Biochemist: A tyrosine sits on a strand of our target, right beside a methionine in a loop. The protein is Activator of Hsp90 ATPase homologue 1/2-like C-terminal domain-containing protein, and the design is a 69-residue minibinder.

The target sequence is: MSDPTLTDHSTTAEIHVARPPQVVWAELMHPSARWMLGMNVETDFMPGSPVTFEGHYMGREFADWGTVVAVERPRLLHFTHFSPTMGLPDVPENYHDIAITLEPDDSGTRVRVVERNIETADRAERAHALWTKALATLAGHD

The starting binder is: GIKILTDEEEERLMAKASKRLEKILAPAEAGKVDEEVRKMARELIADLEDVAPIKAIYAIDILKQVLKQ

The predicted pose of the binder on its target:
């Protein structure tokens, strides 16, 4: 019997930021904020709208894209993500699902990123490391 | 495991990787992927696989496409 439908690898990264959620949210949404995977992010942040992620690396332009699923200011940004460089067909089952949540606590904000529908455990481990670096930059620990 | 690099370490790594990538992509674009090009591609993938910069992900994906030729 072939693989039934889904190999669902996921990763979770989180960090504490000593600033309130509305401040952290503004930093996430800032047009020049490149902490999010080191890319230029273009979207109107409206559910159903496209989101693009653009970068210039090694003399080449790269563009990934997806759709905004939900925005609940200042606590949730949820979007999908597809990278054509992976060599997979551009169909819904090959999109990753990314949710970023901001939860207040006694001394600031817990920022958590969950990425789902990752193709392999190795890619999930790499995604974890990348989100960890991005969150450290957001927190000012870098 | 995956190494998390400082910005300076990442810049140095990717500058070296970019030069190696150019040596691979030029013959690949010309349709001339021989065993030496494949060896360079495999070695560069191995050097990048345990490093976390986003640029390494793109480089690895491109190199895997070269190896399919």
């Amino acid at each position: 019997m072939s693989d039934p439908t889904l190999t669902d690898h996921s990763t979770t990264a989180e960090i504490h930021v000593a600033r309130p959620p509305q401040v952290v949210w503004a930093e996430l949404m800032h047009p020049s904020a490149r902490w999010m995977l080191g890319m230029n992010v273009e979207t109107d942040f409206m559910p159903g709208s496209p989101v693009t992620f653009e970068g210039h690396y090694m003399g080449r332009e790269f563009a990934d894209w997806g759709t905004v699923v939900a925005v609940e200011r200042p606590r949730l940004l949820h979007f999908t993500h597809f990278s054509p460089t992976m060599g997979l067909p551009d169909v819904p089952e090959n999109y990753h699902d990314i949710a970023i949540t901001l939860e207040p606590d006694d001394s600031g904000t817990r920022v958590r990123v969950v990425e789902r529908n990752i193709e392999t455990a190795d890619r999930a481990e790499r995604a974890h490391a990348l989100w960890t670096k991005a969150l450290a930059t957001l927190a000012g620990h870098d | 495991g995956i190494k998390i690099l400082t910005d300076e370490e990442e810049e140095r790594l990717m500058a070296k990787a970019s030069k190696r990538l150019e040596k691979i992509l030029a013959p690949a674009e010309a349709g001339k992927v021989d065993e030496e090009v494949r060896k360079m591609a495999r070695e560069l993938i191995a050097d990048l696989e345990d490093v976390a910069p986003i640029k390494a992900i793109y480089a690895i994906d491109i190199l895997k496409q070269v190896l399919k030729q």

How should I read the comparisons?

Structural biologist: The structures are computed, and every effect on binding is a judgement from how a prediction model rates the interface, with nothing measured. Each step mutates the best binder so far, which we call the template.

Biochemist: What does Leu5Tyr do in the binder's opening loop?

Structural biologist: The starting design has no reliable placement on the target, so Leu5 has no assignable partners. The variant is a poorer predicted binder, and its placement is uncertain too.

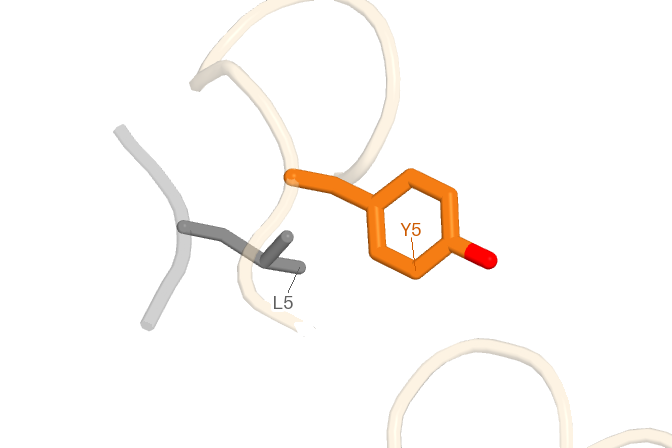
Leu5Tyr has no target residue near enough to draw; close-ups show the old side chain in gray, the new one in orange and any target residues in blue. The close-ups each come from a single predicted structure, whose polar contacts are dashed; the text counts only contacts that most of the models share.

Biochemist: And Pro53Tyr, in the loop before helix 3?

Structural biologist: Predicted binding is essentially unchanged. Neither version docks convincingly, and the template keeps its proline.

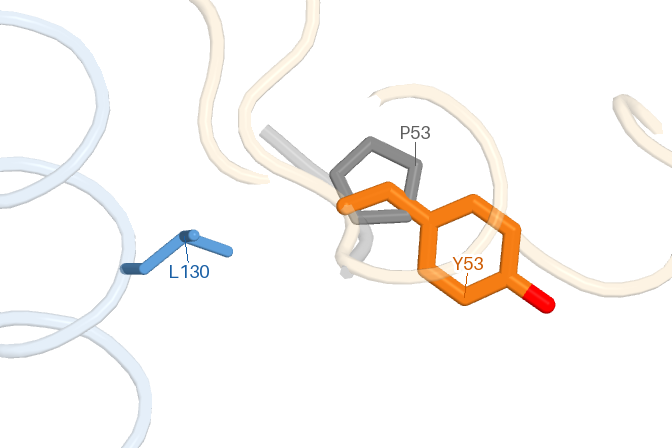
Pro53Tyr is shown with target Leu130.

Biochemist: What about Gly1Tyr at the tip, Glu10Tyr in helix 1 and Ile54Met in helix 3?

Structural biologist: Together they are expected to hurt. Without a dependable complex, I cannot trace that to any contact.

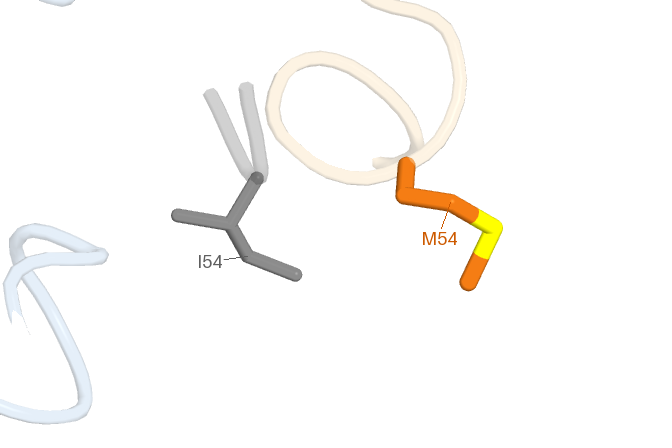
Ile54Met is shown with the old binder laid onto the new pose and no target residue near enough to draw.

Biochemist: Suppose each helix gets a mutation: Glu10Asp, Glu49Ile and Gln65Asp.

Structural biologist: That variant is inferior by the score, and where it sits remains unresolved.

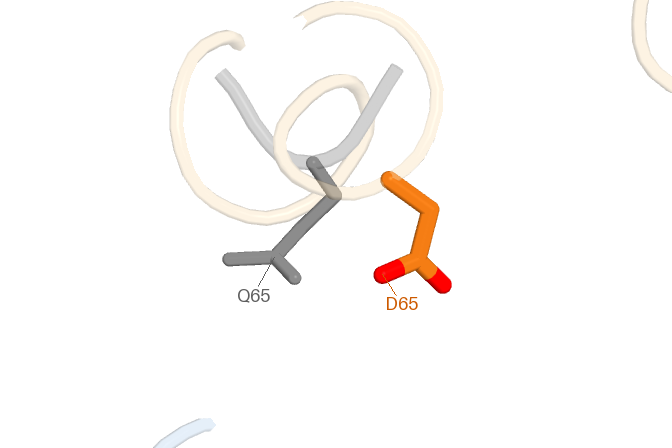
Gln65Asp is shown with the old binder overlaid on the new pose and no target residue within drawing range.

Biochemist: How does Ser18Leu fare, alone in helix 1?

Structural biologist: Predicted binding is reduced. Leucine replaces a small hydrogen-bonding side chain with a larger greasy one, but no trustworthy pose shows whether that matters.

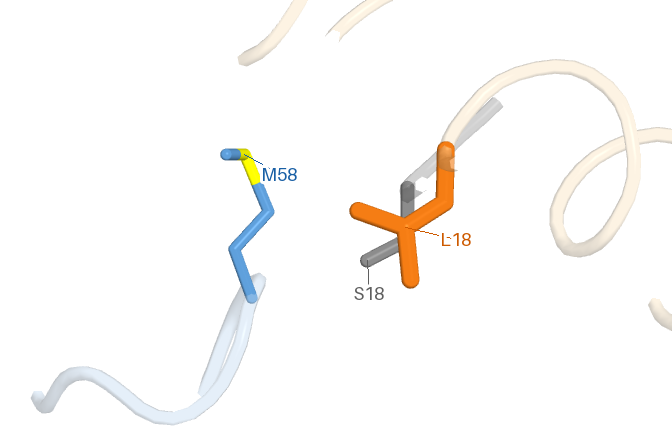
Ser18Leu is shown with target Met58.

Biochemist: And Ala56Trp in helix 3?

Structural biologist: It is expected to hurt. So large a ring may be hard to accommodate, though the uncertain docking leaves that a guess.

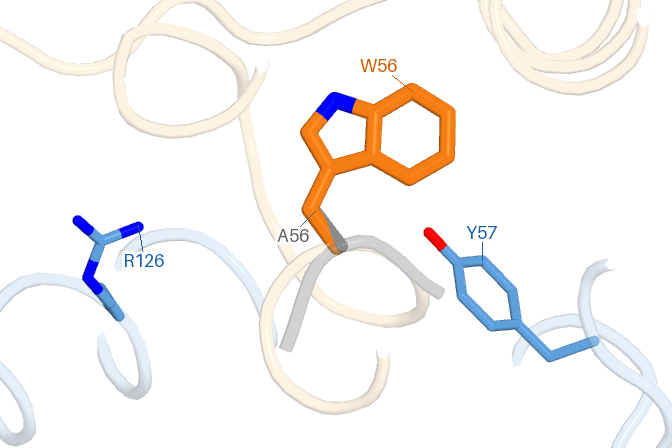
Ala56Trp appears with target Tyr57 and Arg126.

Biochemist: What comes of Leu25Asp, Leu48Glu and Lys55Met, in helices 1, 2 and 3?

Structural biologist: They make a poorer predicted binder, again without a settled position. Replacing leucines with acids might weaken the binder's own helical packing.

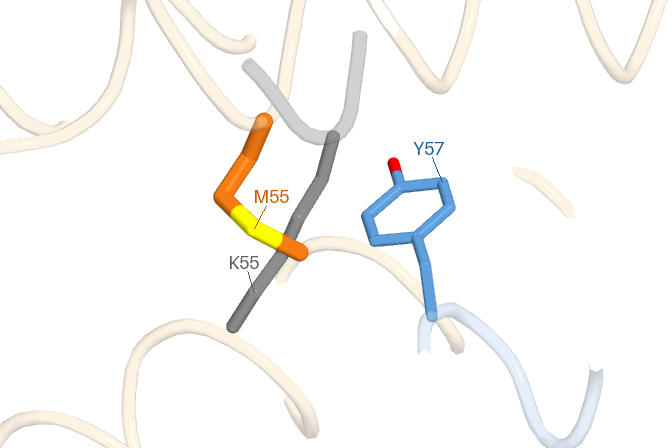
Lys55Met is shown with target Tyr57.

Biochemist: And Leu25Pro, Leu48Val and Ala59Leu, across the same helices?

Structural biologist: Predicted binding is reduced, so the starting design remains the template. Proline could disrupt helix 1, but no contacts are available to explain the result.

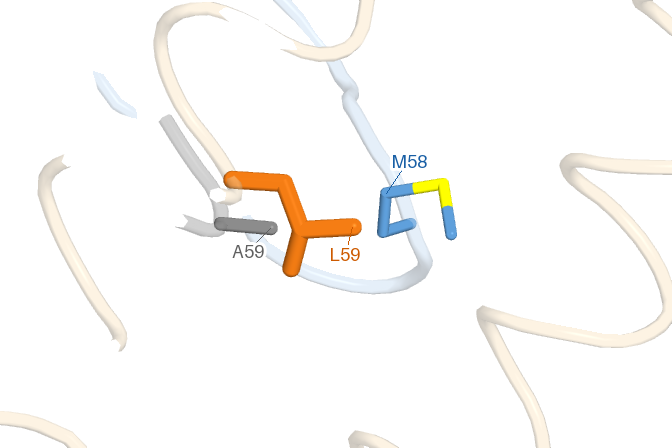
Ala59Leu appears with target Met58.

Biochemist: What happens with Asp61Tyr in helix 3?

Structural biologist: Asp61 has no contacts I can assign. With this mutation, predicted binding is greatly improved, and the variant becomes the template. The binder now takes a well-defined position, with Tyr61 resting against Thr85 in a target helix. An aromatic ring probably offers a packing surface that the short, charged aspartate cannot. As the only mutation, it gets the credit.

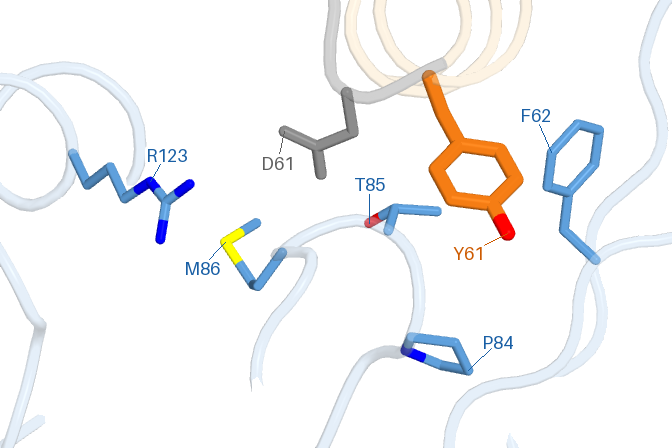
Asp61Tyr is shown among target Phe62, Pro84, Thr85, Met86 and Arg123.

Biochemist: On that template, what do Ala56Ser, Tyr58Val and Tyr61Ala do to helix 3?

Structural biologist: Binder Ala56 grazes target Arg126, Tyr58 lies against target Gly55, His56, Tyr57 and Phe62, and Tyr61 meets target Thr85. The variant is a far poorer predicted binder and loses its defined placement. Removing both rings probably strips away much of the packing, although their separate shares are unknown.

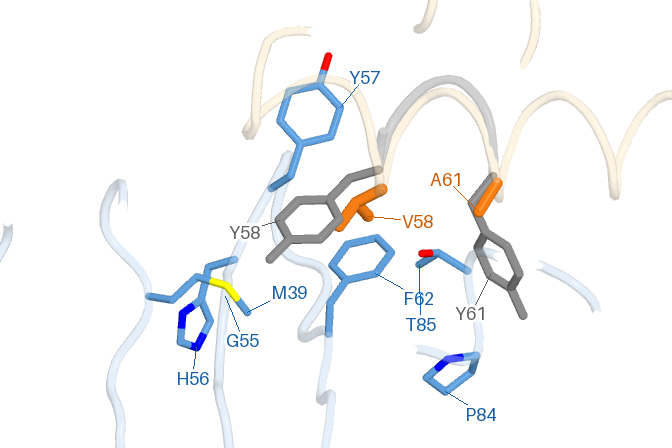
Tyr58Val and Tyr61Ala are laid onto the earlier pose, with target residues including Gly55, His56, Tyr57, Phe62 and Thr85.

Biochemist: What about Ile2Asp in the opening loop, with Leu25Lys and Glu29Tyr in helix 1?

Structural biologist: Ile2 sits against target Glu125, Arg126 and Ala129, with a backbone hydrogen bond to Glu125. Leu25 brushes target Met58 and Arg60, and Glu29 just reaches that arginine. Predicted binding is sharply reduced, and the docking becomes uncertain. Aspartate might lose the nonpolar packing and repel Glu125, but the other mutations could contribute.

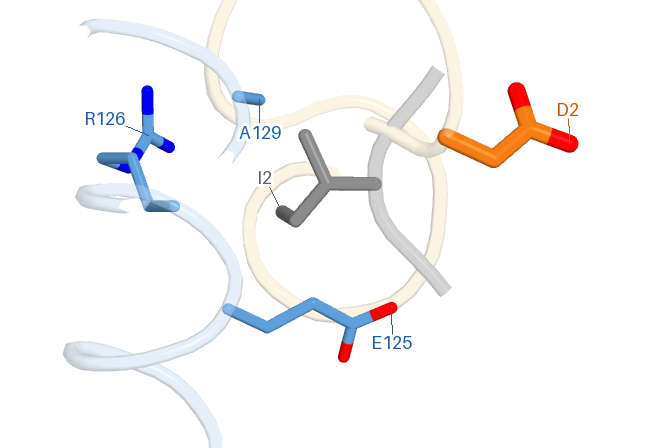
Ile2Asp is laid onto the earlier pose beside target Glu125, Arg126 and Ala129.

Biochemist: Take Ile4Met and Pro53Ser in the loops, plus Glu49Lys in helix 2.

Structural biologist: Ile4 contacts target Ala129 and Thr132, Pro53 skims target Arg126 and Leu130, and Glu49 has a backbone hydrogen bond to Arg126. The combination is a better predicted binder, and all three mutations enter the template.

Met4 keeps the same partners, Ser53 lightly touches Leu130, and Lys49 has no persistent target contact. Binder Leu48 and Val51 also lose backbone hydrogen bonds to Arg126, and Ile2 leaves Ala129. These contacts do not explain the gain, and no single mutation can be credited.

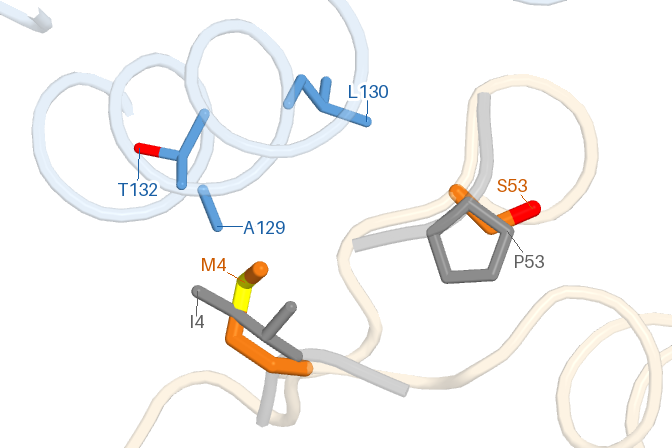
Ile4Met and Pro53Ser are shown with target Ala129, Leu130 and Thr132.

Biochemist: How about Ala17Ile in helix 1, Ala52Arg in the loop and Tyr58Phe in helix 3?

Structural biologist: Ala17 grazes target Tyr57, and Ala52 rests on target Leu130. Binder Tyr58 now spans target Gly55, His56, Tyr57, Phe62 and Thr85. This step is far inferior by the score.

Ile17 still only grazes its partner, while Phe58 loses His56 and Thr85. Arg52 forms a salt bridge with target Glu125 and meets Ala129, but also presses against the positive Arg126. Binder Ile2 loses its packing, Met4 leaves Ala129, and binder Asp7 approaches the like-charged target Asp142. Either the bulky arginine displacing the opening loop or the missing hydroxyl could be responsible.

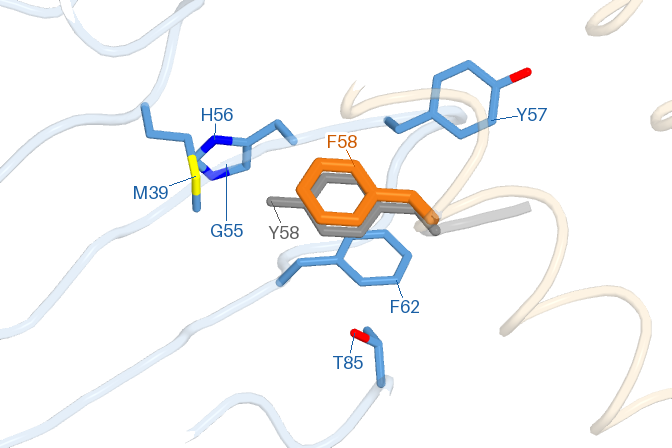
Tyr58Phe is shown with target Met39, Gly55, His56, Tyr57, Phe62 and Thr85.

Biochemist: What does Ser18Asn do in helix 1?

Structural biologist: Ser18 hydrogen-bonds to target Tyr57 and touches target Met58. Predicted binding is about the same, so serine stays. Asparagine preserves both interactions and adds packing against Tyr57. A small polar residue seems to suit this spot, which fits the earlier leucine result, though that comes from a different template.

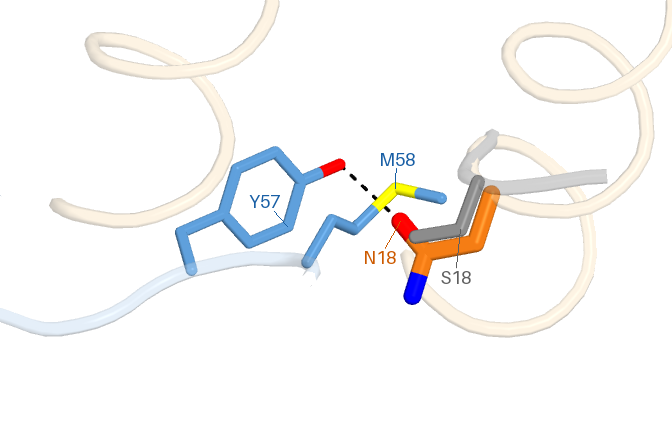
Ser18Asn appears with target Tyr57 and Met58.

Biochemist: And Asp7Thr and Leu21Lys in helix 1, together with Tyr58Ile?

Structural biologist: Asp7 makes a salt bridge with target Lys133, Leu21 leans on target Tyr57 and Met58, and binder Tyr58 covers the strand patch and Thr85. These mutations are expected to hurt badly.

Thr7 only brushes target Lys133 and Asp142, and Ile58 retains just Tyr57 and Phe62. Lys21 hydrogen-bonds to Tyr57 and still meets Met58, but binder Met14 loses Tyr57 and Ser18 loses both its partners. The cost plausibly comes from weakening the contacts of two helices at once.

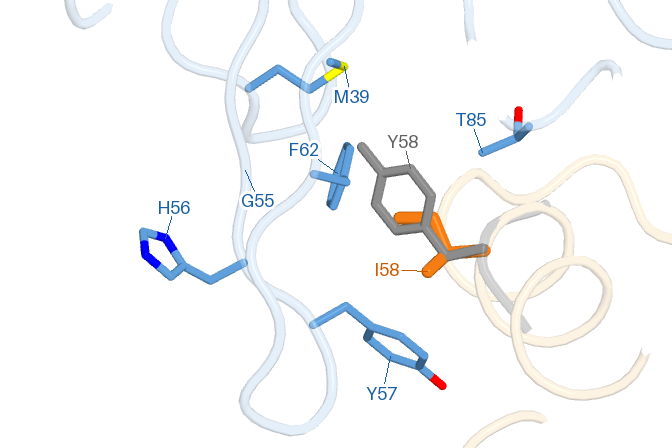
Tyr58Ile is shown with target Met39, Gly55, His56, Tyr57, Phe62 and Thr85.

Biochemist: What about Ile54Val, at the start of helix 3?

Structural biologist: Ile54 nestles among target Leu37, Met39 and Leu130. The variant is about level by the score, and the template stands. Valine keeps only Leu37, suggesting that the longer reach is dispensable when a branched nonpolar residue remains.

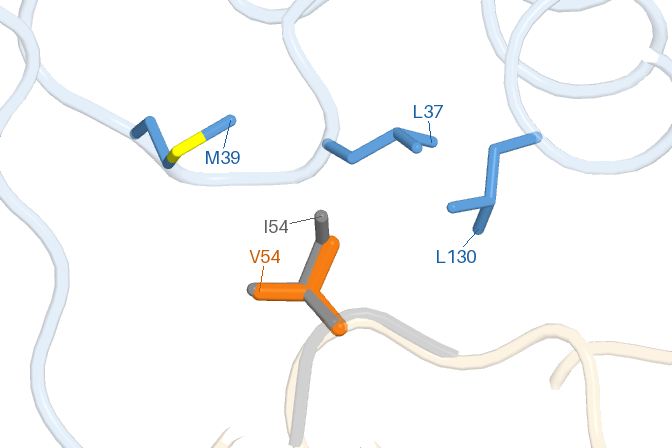
Ile54Val is shown with target Leu37, Met39 and Leu130.

Biochemist: Suppose Leu25Ala in helix 1 comes with Ile57Lys and Tyr58Glu in helix 3.

Structural biologist: Leu25 has glancing contact with target Met58 and Arg60. Binder Ile57 lies against target Thr85 and Arg126, next to the broad footprint of Tyr58. The result is a much poorer predicted binder.

Ala25 has no lasting contact, Lys57 just reaches target Leu130, and Glu58 keeps only target Tyr57 and Phe62. Elsewhere, binder Lys49 gains a backbone hydrogen bond to Arg126, Ala52 meets target Ala129, and Lys64 is no longer near the like-charged target Arg123. Those changes apparently cannot offset putting charges where nonpolar surfaces meet.

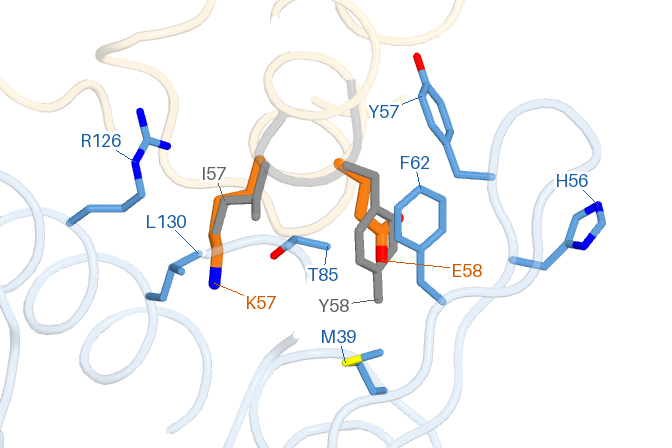
Tyr58Glu and Ile57Lys appear with target residues including Tyr57, Phe62, Thr85, Arg126 and Leu130.

Biochemist: How do Ala52Leu in the loop and Ala59Leu and Ile62Gln in helix 3 fare?

Structural biologist: Ala52 touches target Leu130, Ala59 touches target Tyr57, and binder Ile62 fits against target Tyr57, Arg60 and Phe62. Predicted binding is greatly reduced.

Both leucines keep those partners, and Leu52 adds target Ala129, but Gln62 merely skims Arg60. Binder Tyr58 loses Gly55 and Tyr57 while gaining a hydrogen bond to target Asp64. Met4 leaves target Thr132, and Lys49 gains a backbone hydrogen bond to target Arg126. I suspect that added bulk shifts the binder while glutamine weakens the nonpolar packing.

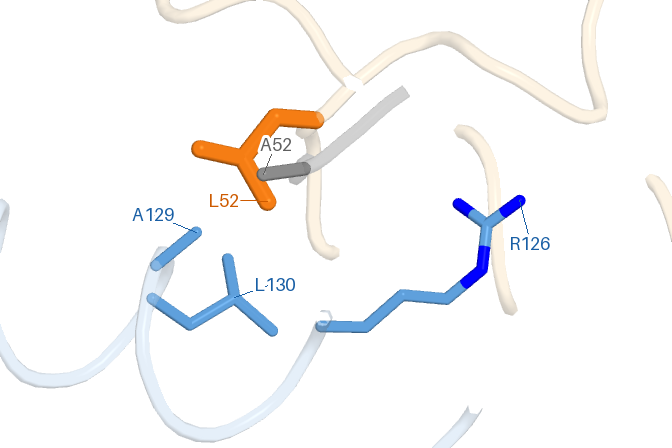
Ala52Leu is shown with target Arg126, Ala129 and Leu130.

Biochemist: And Thr6Glu in the opening loop?

Structural biologist: Thr6 makes only faint contact with target Lys133. Predicted binding is effectively unchanged, and threonine stays. Glu6 finds no consistent partner, so this position probably contributes little.

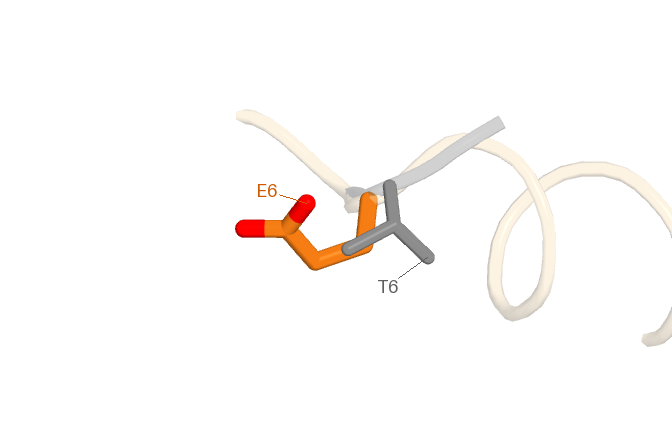
Thr6Glu is shown with no target residue close enough to draw.

Biochemist: Which design comes out best overall?

Structural biologist: The one carrying Ile4Met, Glu49Lys, Pro53Ser and Asp61Tyr. It is a far better predicted binder than the start, with a confidently modelled interface.

Its sequence is: GIKMLTDEEEERLMAKASKRLEKILAPAEAGKVDEEVRKMARELIADLKDVASIKAIYAIYILKQVLKQ

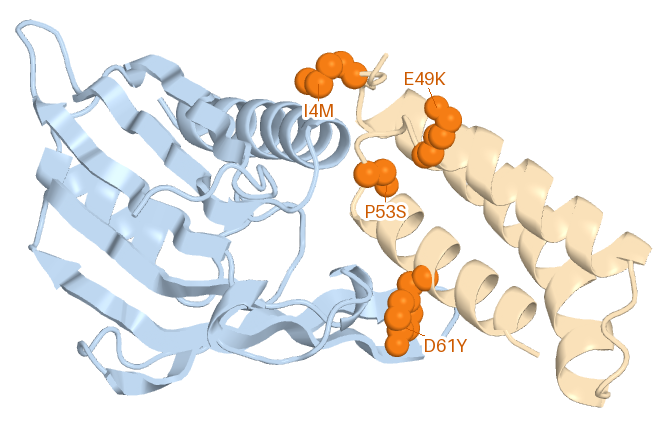
The whole final complex shows the target in pale blue, the binder in pale orange and the side chains that differ from the start as orange spheres.

Biochemist: So what does this target want from a binder?

Structural biologist: The predictions favor an aromatic and nonpolar face on helix 3. Tyrosine at binder position 61, against target Pro84 and Thr85, has the clearest support. Binder Tyr58 and Ile62 cover the strand patch around target Tyr57 and Phe62, while Ile57 spans target Thr85 and Arg126. Every variant replacing Tyr58 is a far poorer predicted binder, though each carries other mutations too. Position 54 accepts isoleucine or valine beside target Leu37.

From helix 1, Met14, Leu21 and a small hydrogen-bonding residue at 18 also meet target Tyr57. Acids line the edges, with binder Asp7 and Glu10 pairing with target Lys133, and Glu29 with target Arg60. Nonpolar residues at 2 and 4 and alanine at 52 lie along the target helix from Glu125 to Thr132.

With the caution that the evidence comes from combined mutations, the predictions favor keeping binder positions 52 and 59 small, avoiding charges at 2, 21, 57 and 58, and preserving broad packing even when a new hydrogen bond or salt bridge is on offer.